The target was a delta-class glutathione S-transferase from Acrididae, and the binder was a small designed protein.

Target sequence: MPSIILYGNELSPPSRAAKMIAEKLGVDVDFKRTYPIKGECKKPEYLKINPMHTIPTIIDGPFTLSDSHAIVAYLVDRFGKNDSLYPKDIQKRSKVNERLCFDISLFTKVLKFVVGPLLRTHEPTEELRNDCIDGLETVERFLSASKFIAGDDLTVADYCYYCTITFVDIPQKGVIDLKKYKNIQRWMDLIHKTCPLFTKYDQIAEKAFQIYLEDGPY
Starting binder sequence: MTKEEIKELIEARKEEHSDELDRPLVRYLFLNLIMLVQNADGDLETIKEHLAKMVDAAEKADLPEQFKEDFQELAEAATEYFEEEFKSR

Here is the predicted structure of the unmutated complex.
Amino acid sequence: MPSIILYGNELSPPSRAAKMIAEKLGVDVDFKRTYPIKGECKKPEYLKINPMHTIPTIIDGPFTLSDSHAIVAYLVDRFGKNDSLYPKDIQKRSKVNERLCFDISLFTKVLKFVVGPLLRTHEPTEELRNDCIDGLETVERFLSASKFIAGDDLTVADYCYYCTITFVDIPQKGVIDLKKYKNIQRWMDLIHKTCPLFTKYDQIAEKAFQIYLEDGPY
Amino acid sequence: MTKEEIKELIEARKEEHSDELDRPLVRYLFLNLIMLVQNADGDLETIKEHLAKMVDAAEKADLPEQFKEDFQELAEAATEYFEEEFKSR
Repeated sequence: MPSIILYGNELSPPSRAAKMIAEKLGVDVDFKRTYPIKGECKKPEYLKINPMHTIPTIIDGPFTLSDSHAIVAYLVDRFGKNDSLYPKDIQKRSKVNERLCFDISLFTKVLKFVVGPLLRTHEPTEELRNDCIDGLETVERFLSASKFIAGDDLTVADYCYYCTITFVDIPQKGVIDLKKYKNIQRWMDLIHKTCPLFTKYDQIAEKAFQIYLEDGPY
Repeated sequence: MTKEEIKELIEARKEEHSDELDRPLVRYLFLNLIMLVQNADGDLETIKEHLAKMVDAAEKADLPEQFKEDFQELAEAATEYFEEEFKSR
């Protein structure tokens, strides 16, 4: 019996972050593939559960929740065997919250530079590129001061940032060279050694992008 | 060729193949090529690997042979540009 319903798709970085956390926690998920570009999030029945008309969205019995940053925190508190991914210590939790909030803006910068041009909504300007670089440099500075995004331990913030940052590379390999960010590179290597789900989801994301390129549903 | 000349050549070929631009792959190929020439941020080896992967993607796709030939020629021109640019560093 599935514990929750998750609306999302494999190409969406925030959907992957939510799904990875659910999988890490052993939550049985009814994954309902949902494609915003096809208008599926603007149907009346979807708007009832998420008026923001976005993915991911979860349903947990009578409770609905949207935005991956809120979802990953909820999943740890609701289903986690311990608090390591979302610490209950007030100062540690506040730092995780701070970093989750920054990923909202970082993801927006990546979307505007990477996705907008592919969908032909606007041109990939130098200003949009510089916004992405500023975001990456900020993350580089975070990781110069700590082992993981929000401190010395792996948290839900690392999952969100990983999915956001790797999406810089998936559609536009080499345009922004992630190898120049030594702390981000160290962090990505560390994450892959710490949890095998990151390798699995790299493959899922690459496959989803190939499906998009071959006129798939994304 | 200068950076601007290569960018103009890429845009000209994109216009010649405008009937294929409804395909996500075709938009991806031209977009990535233009952005690489304009904003490349890596070493020569990384750039050449990226260009080769784009040509391979075009070759494997269900696209007109003239498109594949034209895109390969664009990738070769970009490779030569970067090889010359890295000599001047």

Every structure and every binding outcome described here was computed by a structure prediction model; nothing was measured in a laboratory.

### Trial 1: L21M

With L21M included, the binder was predicted to track the incumbent closely; the incumbent, meaning the best design so far, was still the starting design. L21 sat on the binder's first helix, at the rim of the interface, where it only grazed the target's R120. M21 did the same. Leucine and methionine are both hydrophobic and similar in size, so a swap at such a marginal contact probably had little to change. The starting design remained the incumbent.

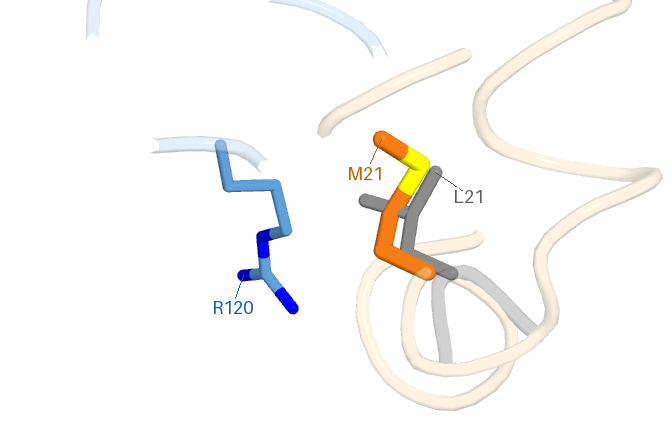
L21M, with the old side chain in gray, the new one in orange and the target's R120 in blue. Only one of the repeated predictions is pictured each time, with dashes for its possible hydrogen bonds; the text goes by what most predictions agree on, which may be fewer bonds.

### Trial 2: N39F

Computed for N39F: tighter binding to the target. N39 lay on the binder's second helix, where it touched the target's R129 and its backbone hydrogen-bonded to that same residue. F39 kept both interactions and also reached the target's F113, P124, T125 and E126. Elsewhere, the binder's L36 gained contact with V175, while R23 lost its salt bridge with D215. The likely reason for the improvement is that a large aromatic ring covered a partly greasy patch that the small, polar asparagine had left open. N39F was carried forward as the new incumbent.

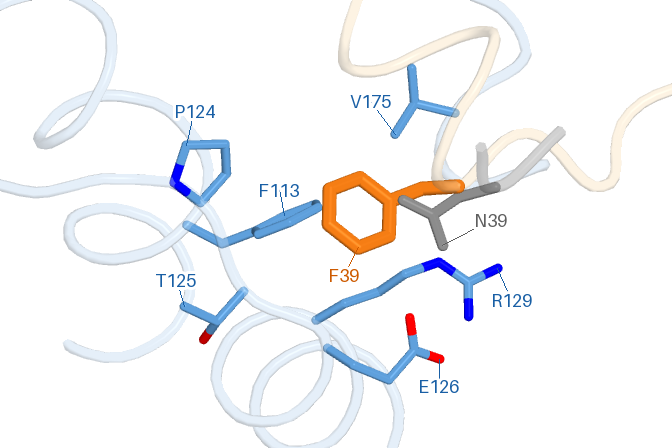
N39F beside the target's F113, P124, T125, E126, R129 and V175.

### Trial 3: G42K

Under G42K, the interface with the target was predicted to become weaker. G42 sat in the loop after the second helix, and its backbone hydrogen-bonded to the backbone of the target's G174. K42 lost that link, though it packed against G174 and D177 and formed a salt bridge with D177. R23 also regained its salt bridge with D215. These gains did not rescue the mutant. One possible reason is that the new positive charge lay close to the target's own lysines, K179 and K180. The incumbent kept G42.

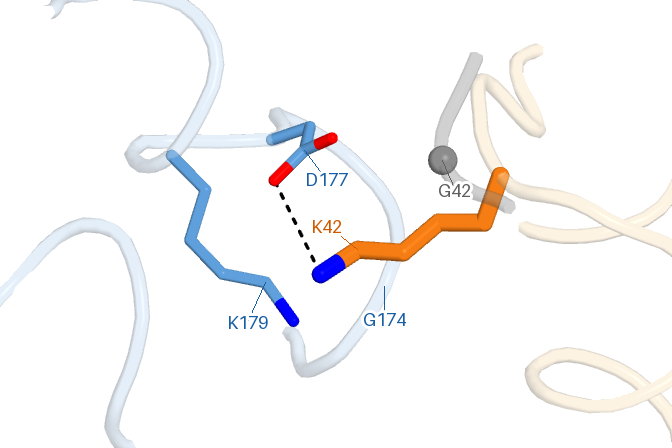
G42K beside the target's G174, D177 and K179.

### Trial 4: A40N

When A40N was modeled, the predicted complex with the target was essentially unaffected. A40, at the start of the same binder loop, made only slight contact with the target's G174 and V175. N40 kept those light touches and added another to R129. The binder's N32 lost its packing against Q172, with no visible effect on the prediction. The larger, polar side chain gained no firm partner, which may be why so little changed. The replacement was not carried forward.

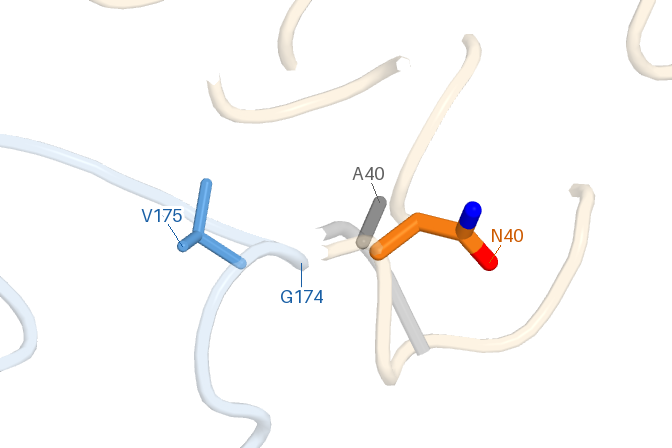
A40N beside the target's G174 and V175.

### Trial 5: D22Y/G42F

The D22Y/G42F mutant was predicted to bind the target far less avidly than the incumbent. D22, in the loop before the second helix, had no lasting contact with the target, whereas G42 held its backbone hydrogen bond to G174. For the mutant, the model could not place the binder on the target with confidence, so there were no new contacts to interpret. A bulky phenylalanine may have been too large for the tight spot beside G174, but the two replacements were made together and their effects cannot be separated. The incumbent stayed as it was.

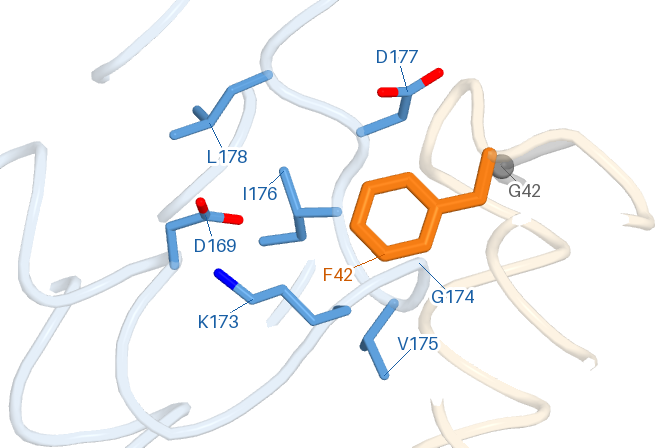
G42F laid onto the earlier design's pose, beside the target's D169, K173, G174, V175, I176, D177 and L178.

### Trial 6: P24Y/N32Q

Per the model, P24Y/N32Q appeared to be neutral for binding. P24 began the binder's second helix and packed against the target's Y212 and D215. Y24 kept both and spread onto L213, G216 and P217. Further along the helix, N32 had packed against Q172 while its side chain hydrogen-bonded to the backbone of P171; Q32 kept the packing but lost the hydrogen bond. The wider contact at one position may have offset the loss at the other, though the pair alone cannot prove it. Neither replacement was kept.

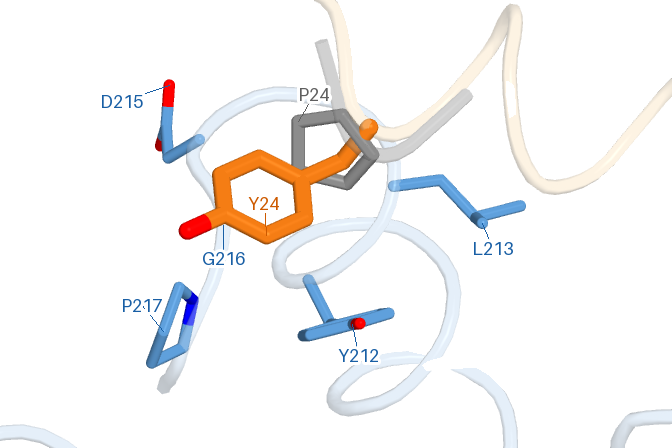
P24Y beside the target's Y212, L213, D215, G216 and P217.

### Trial 7: L25M/Y28F

With L25M/Y28F included, the binder was predicted to perform about as well as the incumbent. Both positions faced the target from the second helix. M25 still packed against L213 but lost a backbone-to-backbone hydrogen bond with it. F28 kept its contacts with P171, F209 and L213, but lost its touch on L118 and the side-chain hydrogen bond to the backbone of P171, since phenylalanine has no hydroxyl. Around them, D22 and R23 gained salt bridges with R120 and D215, while D41 and G42 lost backbone hydrogen bonds to G174. Keeping an aromatic ring at position 28 probably preserved most of what mattered there. The incumbent was unchanged.

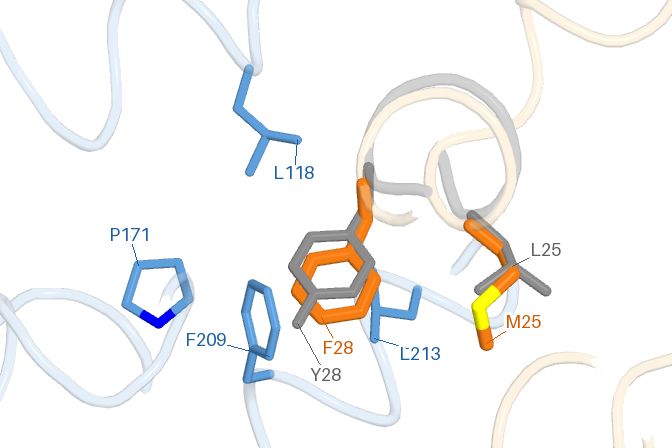
L25M and Y28F beside the target's L118, P171, F209 and L213.

### Trial 8: L31V

Computed for L31V: tighter binding to the target. L31, in the middle of the second helix, had packed against the target's P117, L118 and P124. The shorter V31 kept P117 and L118 but no longer reached P124. Elsewhere, R23 regained its salt bridge with D215, and the backbone of D41 hydrogen-bonded to K180. The contacts at position 31 do not explain the gain, because the new side chain touched less of the target than the old one. L31V joined N39F in the new incumbent.

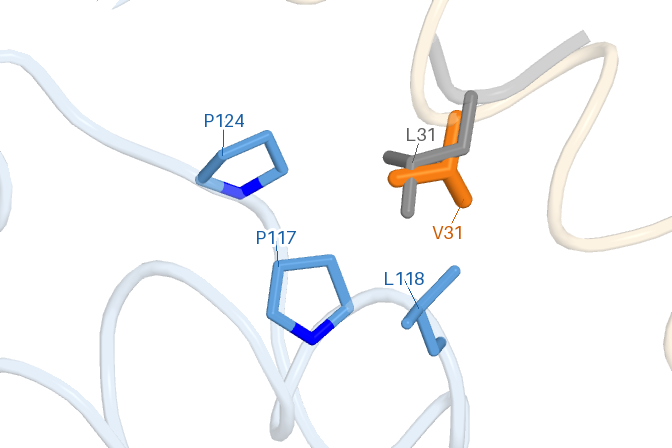
L31V beside the target's P117, L118 and P124.

### Trial 9: N32T

Under N32T, the interface with the target was predicted to become neither stronger nor weaker. In this incumbent, N32 simply packed against the target's Q172. T32 kept that contact and added a hydrogen bond to the same residue. Both side chains are small and polar, so they probably suited this polar neighbor about equally well. The extra hydrogen bond brought no predicted advantage, and N32 stayed.

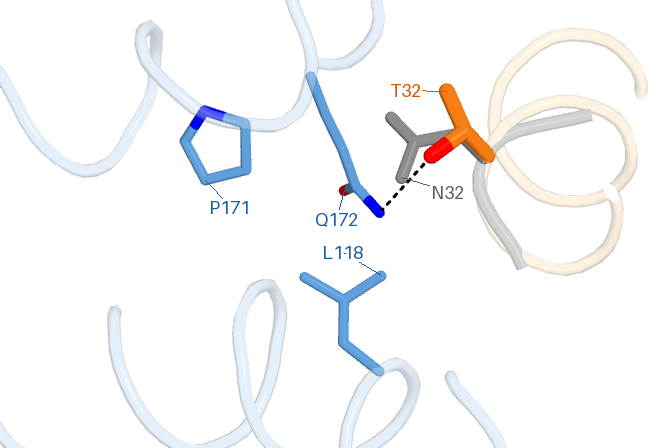
N32T beside the target's L118, P171 and Q172.

### Trial 10: G42A

When G42A was modeled, the predicted complex with the target held steady. The backbone hydrogen bond between position 42 and the target's G174 survived, and A42's small side chain also packed against G174. N32 lost its contact with Q172, and the binder's D43 no longer sat close to the like-charged D177. Alanine adds only a methyl group, which was probably small enough to fit without disturbing the loop. The incumbent kept its glycine.

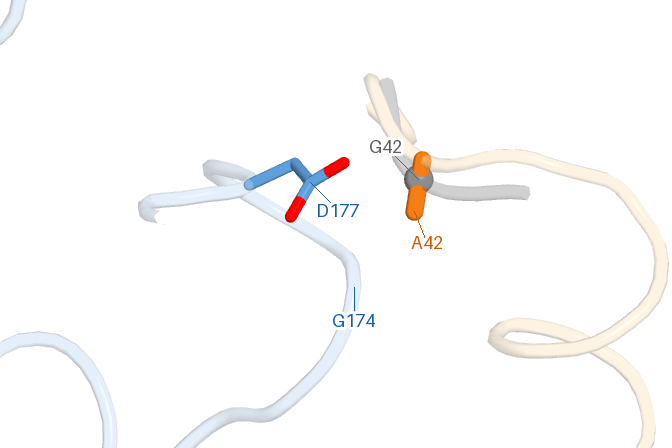
G42A beside the target's G174 and D177.

### Trial 11: V31N/M35V

The V31N/M35V mutant was predicted to bind the target far less avidly than the incumbent. V31 had packed against the target's P117 and L118; N31 gave up that packing for a side-chain hydrogen bond to the backbone of P117. One turn along the helix, M35 had packed against F113, P124 and V175, and the shorter V35 lost F113. Hydrogen bonds from R27 to the backbone of L118 and from the backbone of D41 to K180 also disappeared. Together, the replacements probably stripped too much hydrophobic contact from the middle of the helix, but the trial does not show which did more harm. Neither was kept.

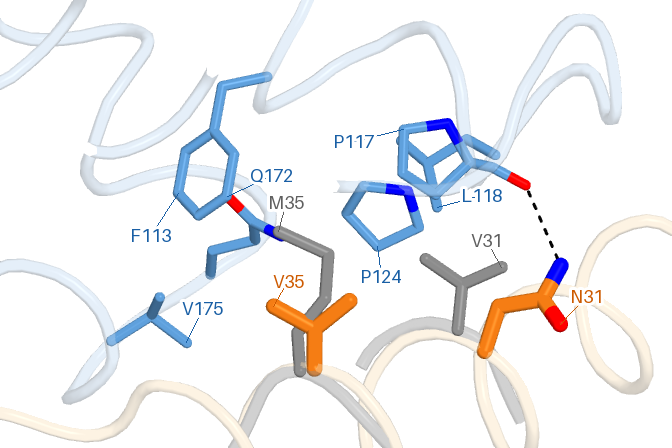
V31N and M35V beside the target's F113, P117, L118, P124, Q172 and V175.

### Trial 12: D22E/Y28D

Per the model, D22E/Y28D appeared to compromise binding. D22 had formed a salt bridge with the target's R120, and E22, despite carrying the same charge, made no lasting contact. Y28 had packed against L118, P171, F209 and L213 and hydrogen-bonded to the backbone of P171; D28 touched only L213. R23 lost its salt bridge with D215 as well. A small, charged side chain is a poor substitute for an aromatic ring in such a greasy setting, which may account for much of the loss, although D22E could have contributed. The incumbent stayed in place.

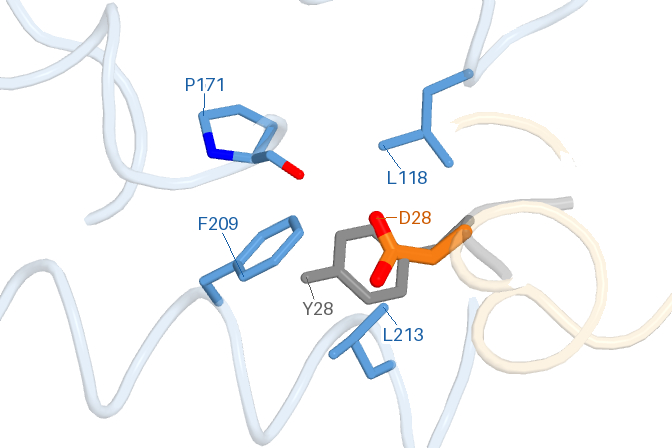
Y28D beside the target's L118, P171, F209 and L213.

### Trial 13: D41K

With D41K included, the binder was predicted to underperform the incumbent. D41, in the loop after the second helix, had formed salt bridges with the target's R129 and K180, while its backbone hydrogen-bonded to G174, V175 and K180. K41 lost all of these, leaving only faint contact with R129, G174 and V175. The likely reason is charge: a lysine facing an arginine and a lysine replaces attraction with repulsion. D41 was retained.

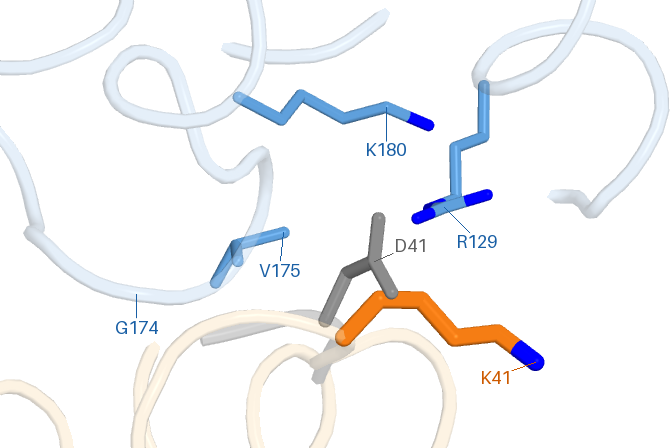
D41K beside the target's R129, G174, V175 and K180.

### Trial 14: N32Q

Computed for N32Q: essentially unaltered binding to the target. This replacement had appeared earlier alongside P24Y, and here it was tested alone. Q32 packed against the target's Q172 just as N32 had. The backbone of D41 lost its hydrogen bond to K180, without a visible penalty. Glutamine is asparagine with a slightly longer side chain, so similar behavior beside a polar residue is unsurprising. N32 remained in the incumbent.

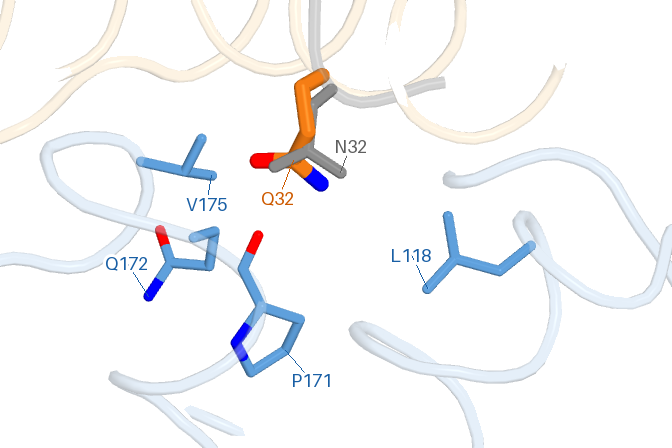
N32Q beside the target's L118, P171, Q172 and V175.

### Trial 15: E20L/I34Y

Under E20L/I34Y, the interface with the target was predicted to become stronger. E20, on the first helix, had no lasting contact with the target, and neither did L20. I34, on the second helix, had none either, but Y34 packed against P124. H50, on the third helix, gained contact with G174, while Y28 lost L118 and the backbone of D41 lost its hydrogen bond to K180. The tyrosine's new aromatic contact with a proline may have helped, but a contribution from E20L cannot be excluded. Both replacements were carried forward.

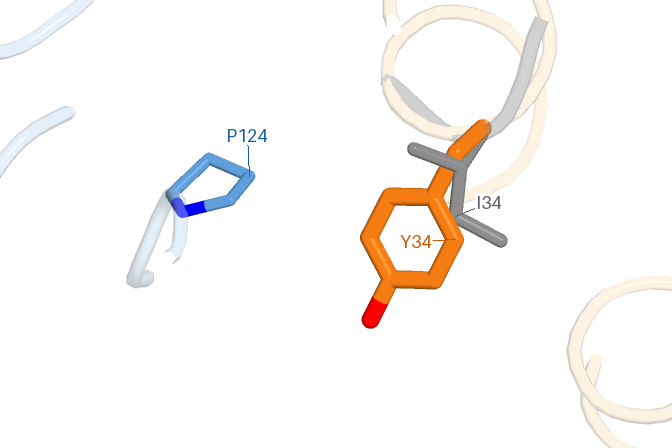
I34Y beside the target's P124.

### The final design

The best design overall was this one, combining E20L, L31V, I34Y and N39F. It was predicted to bind far better than the starting design.

Final binder sequence: MTKEEIKELIEARKEEHSDLLDRPLVRYLFVNLYMLVQFADGDLETIKEHLAKMVDAAEKADLPEQFKEDFQELAEAATEYFEEEFKSR

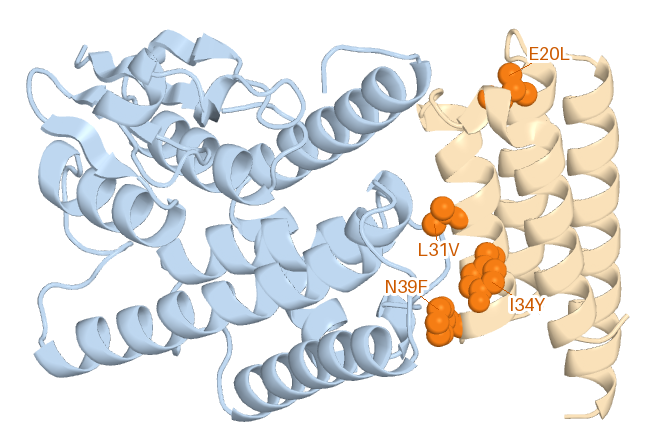
The whole final complex, with the target in pale blue, the binder in pale orange and the side chains that differ from the start shown as orange spheres.

### What this target wants from a binder

The predictions favor a binder whose second helix lays a mostly hydrophobic face on the target. Position 39 is the clearest case: phenylalanine, tested alone, improved on asparagine and covered the area from F113 to R129. Position 28 seems to want an aromatic ring near P171, F209 and L213. Phenylalanine was tolerated there and aspartate came with a loss, though each was tested with a second replacement. At position 31, compact valine was favored over leucine, for reasons the contacts leave open. Asparagine at 31 and valine at 35 failed together, so keeping a hydrophobic residue at 31 and methionine at 35 is the cautious choice. Tyrosine at 34 is promising, with its credit shared with E20L.

The loop after that helix has different needs. Position 41 should be acidic, facing the target's R129 and K180; lysine there was predicted to weaken binding. Position 42 should stay small: alanine matched glycine, lysine did worse, and phenylalanine was part of a mutant that failed badly.

Other positions look forgiving. Asparagine, glutamine and threonine performed alike at 32, and modest changes at 21 and 40 made little difference. What the predictions advise against is polar or charged residues in the greasy center of the helix, positive charge facing the target's basic residues, and bulk beside G174.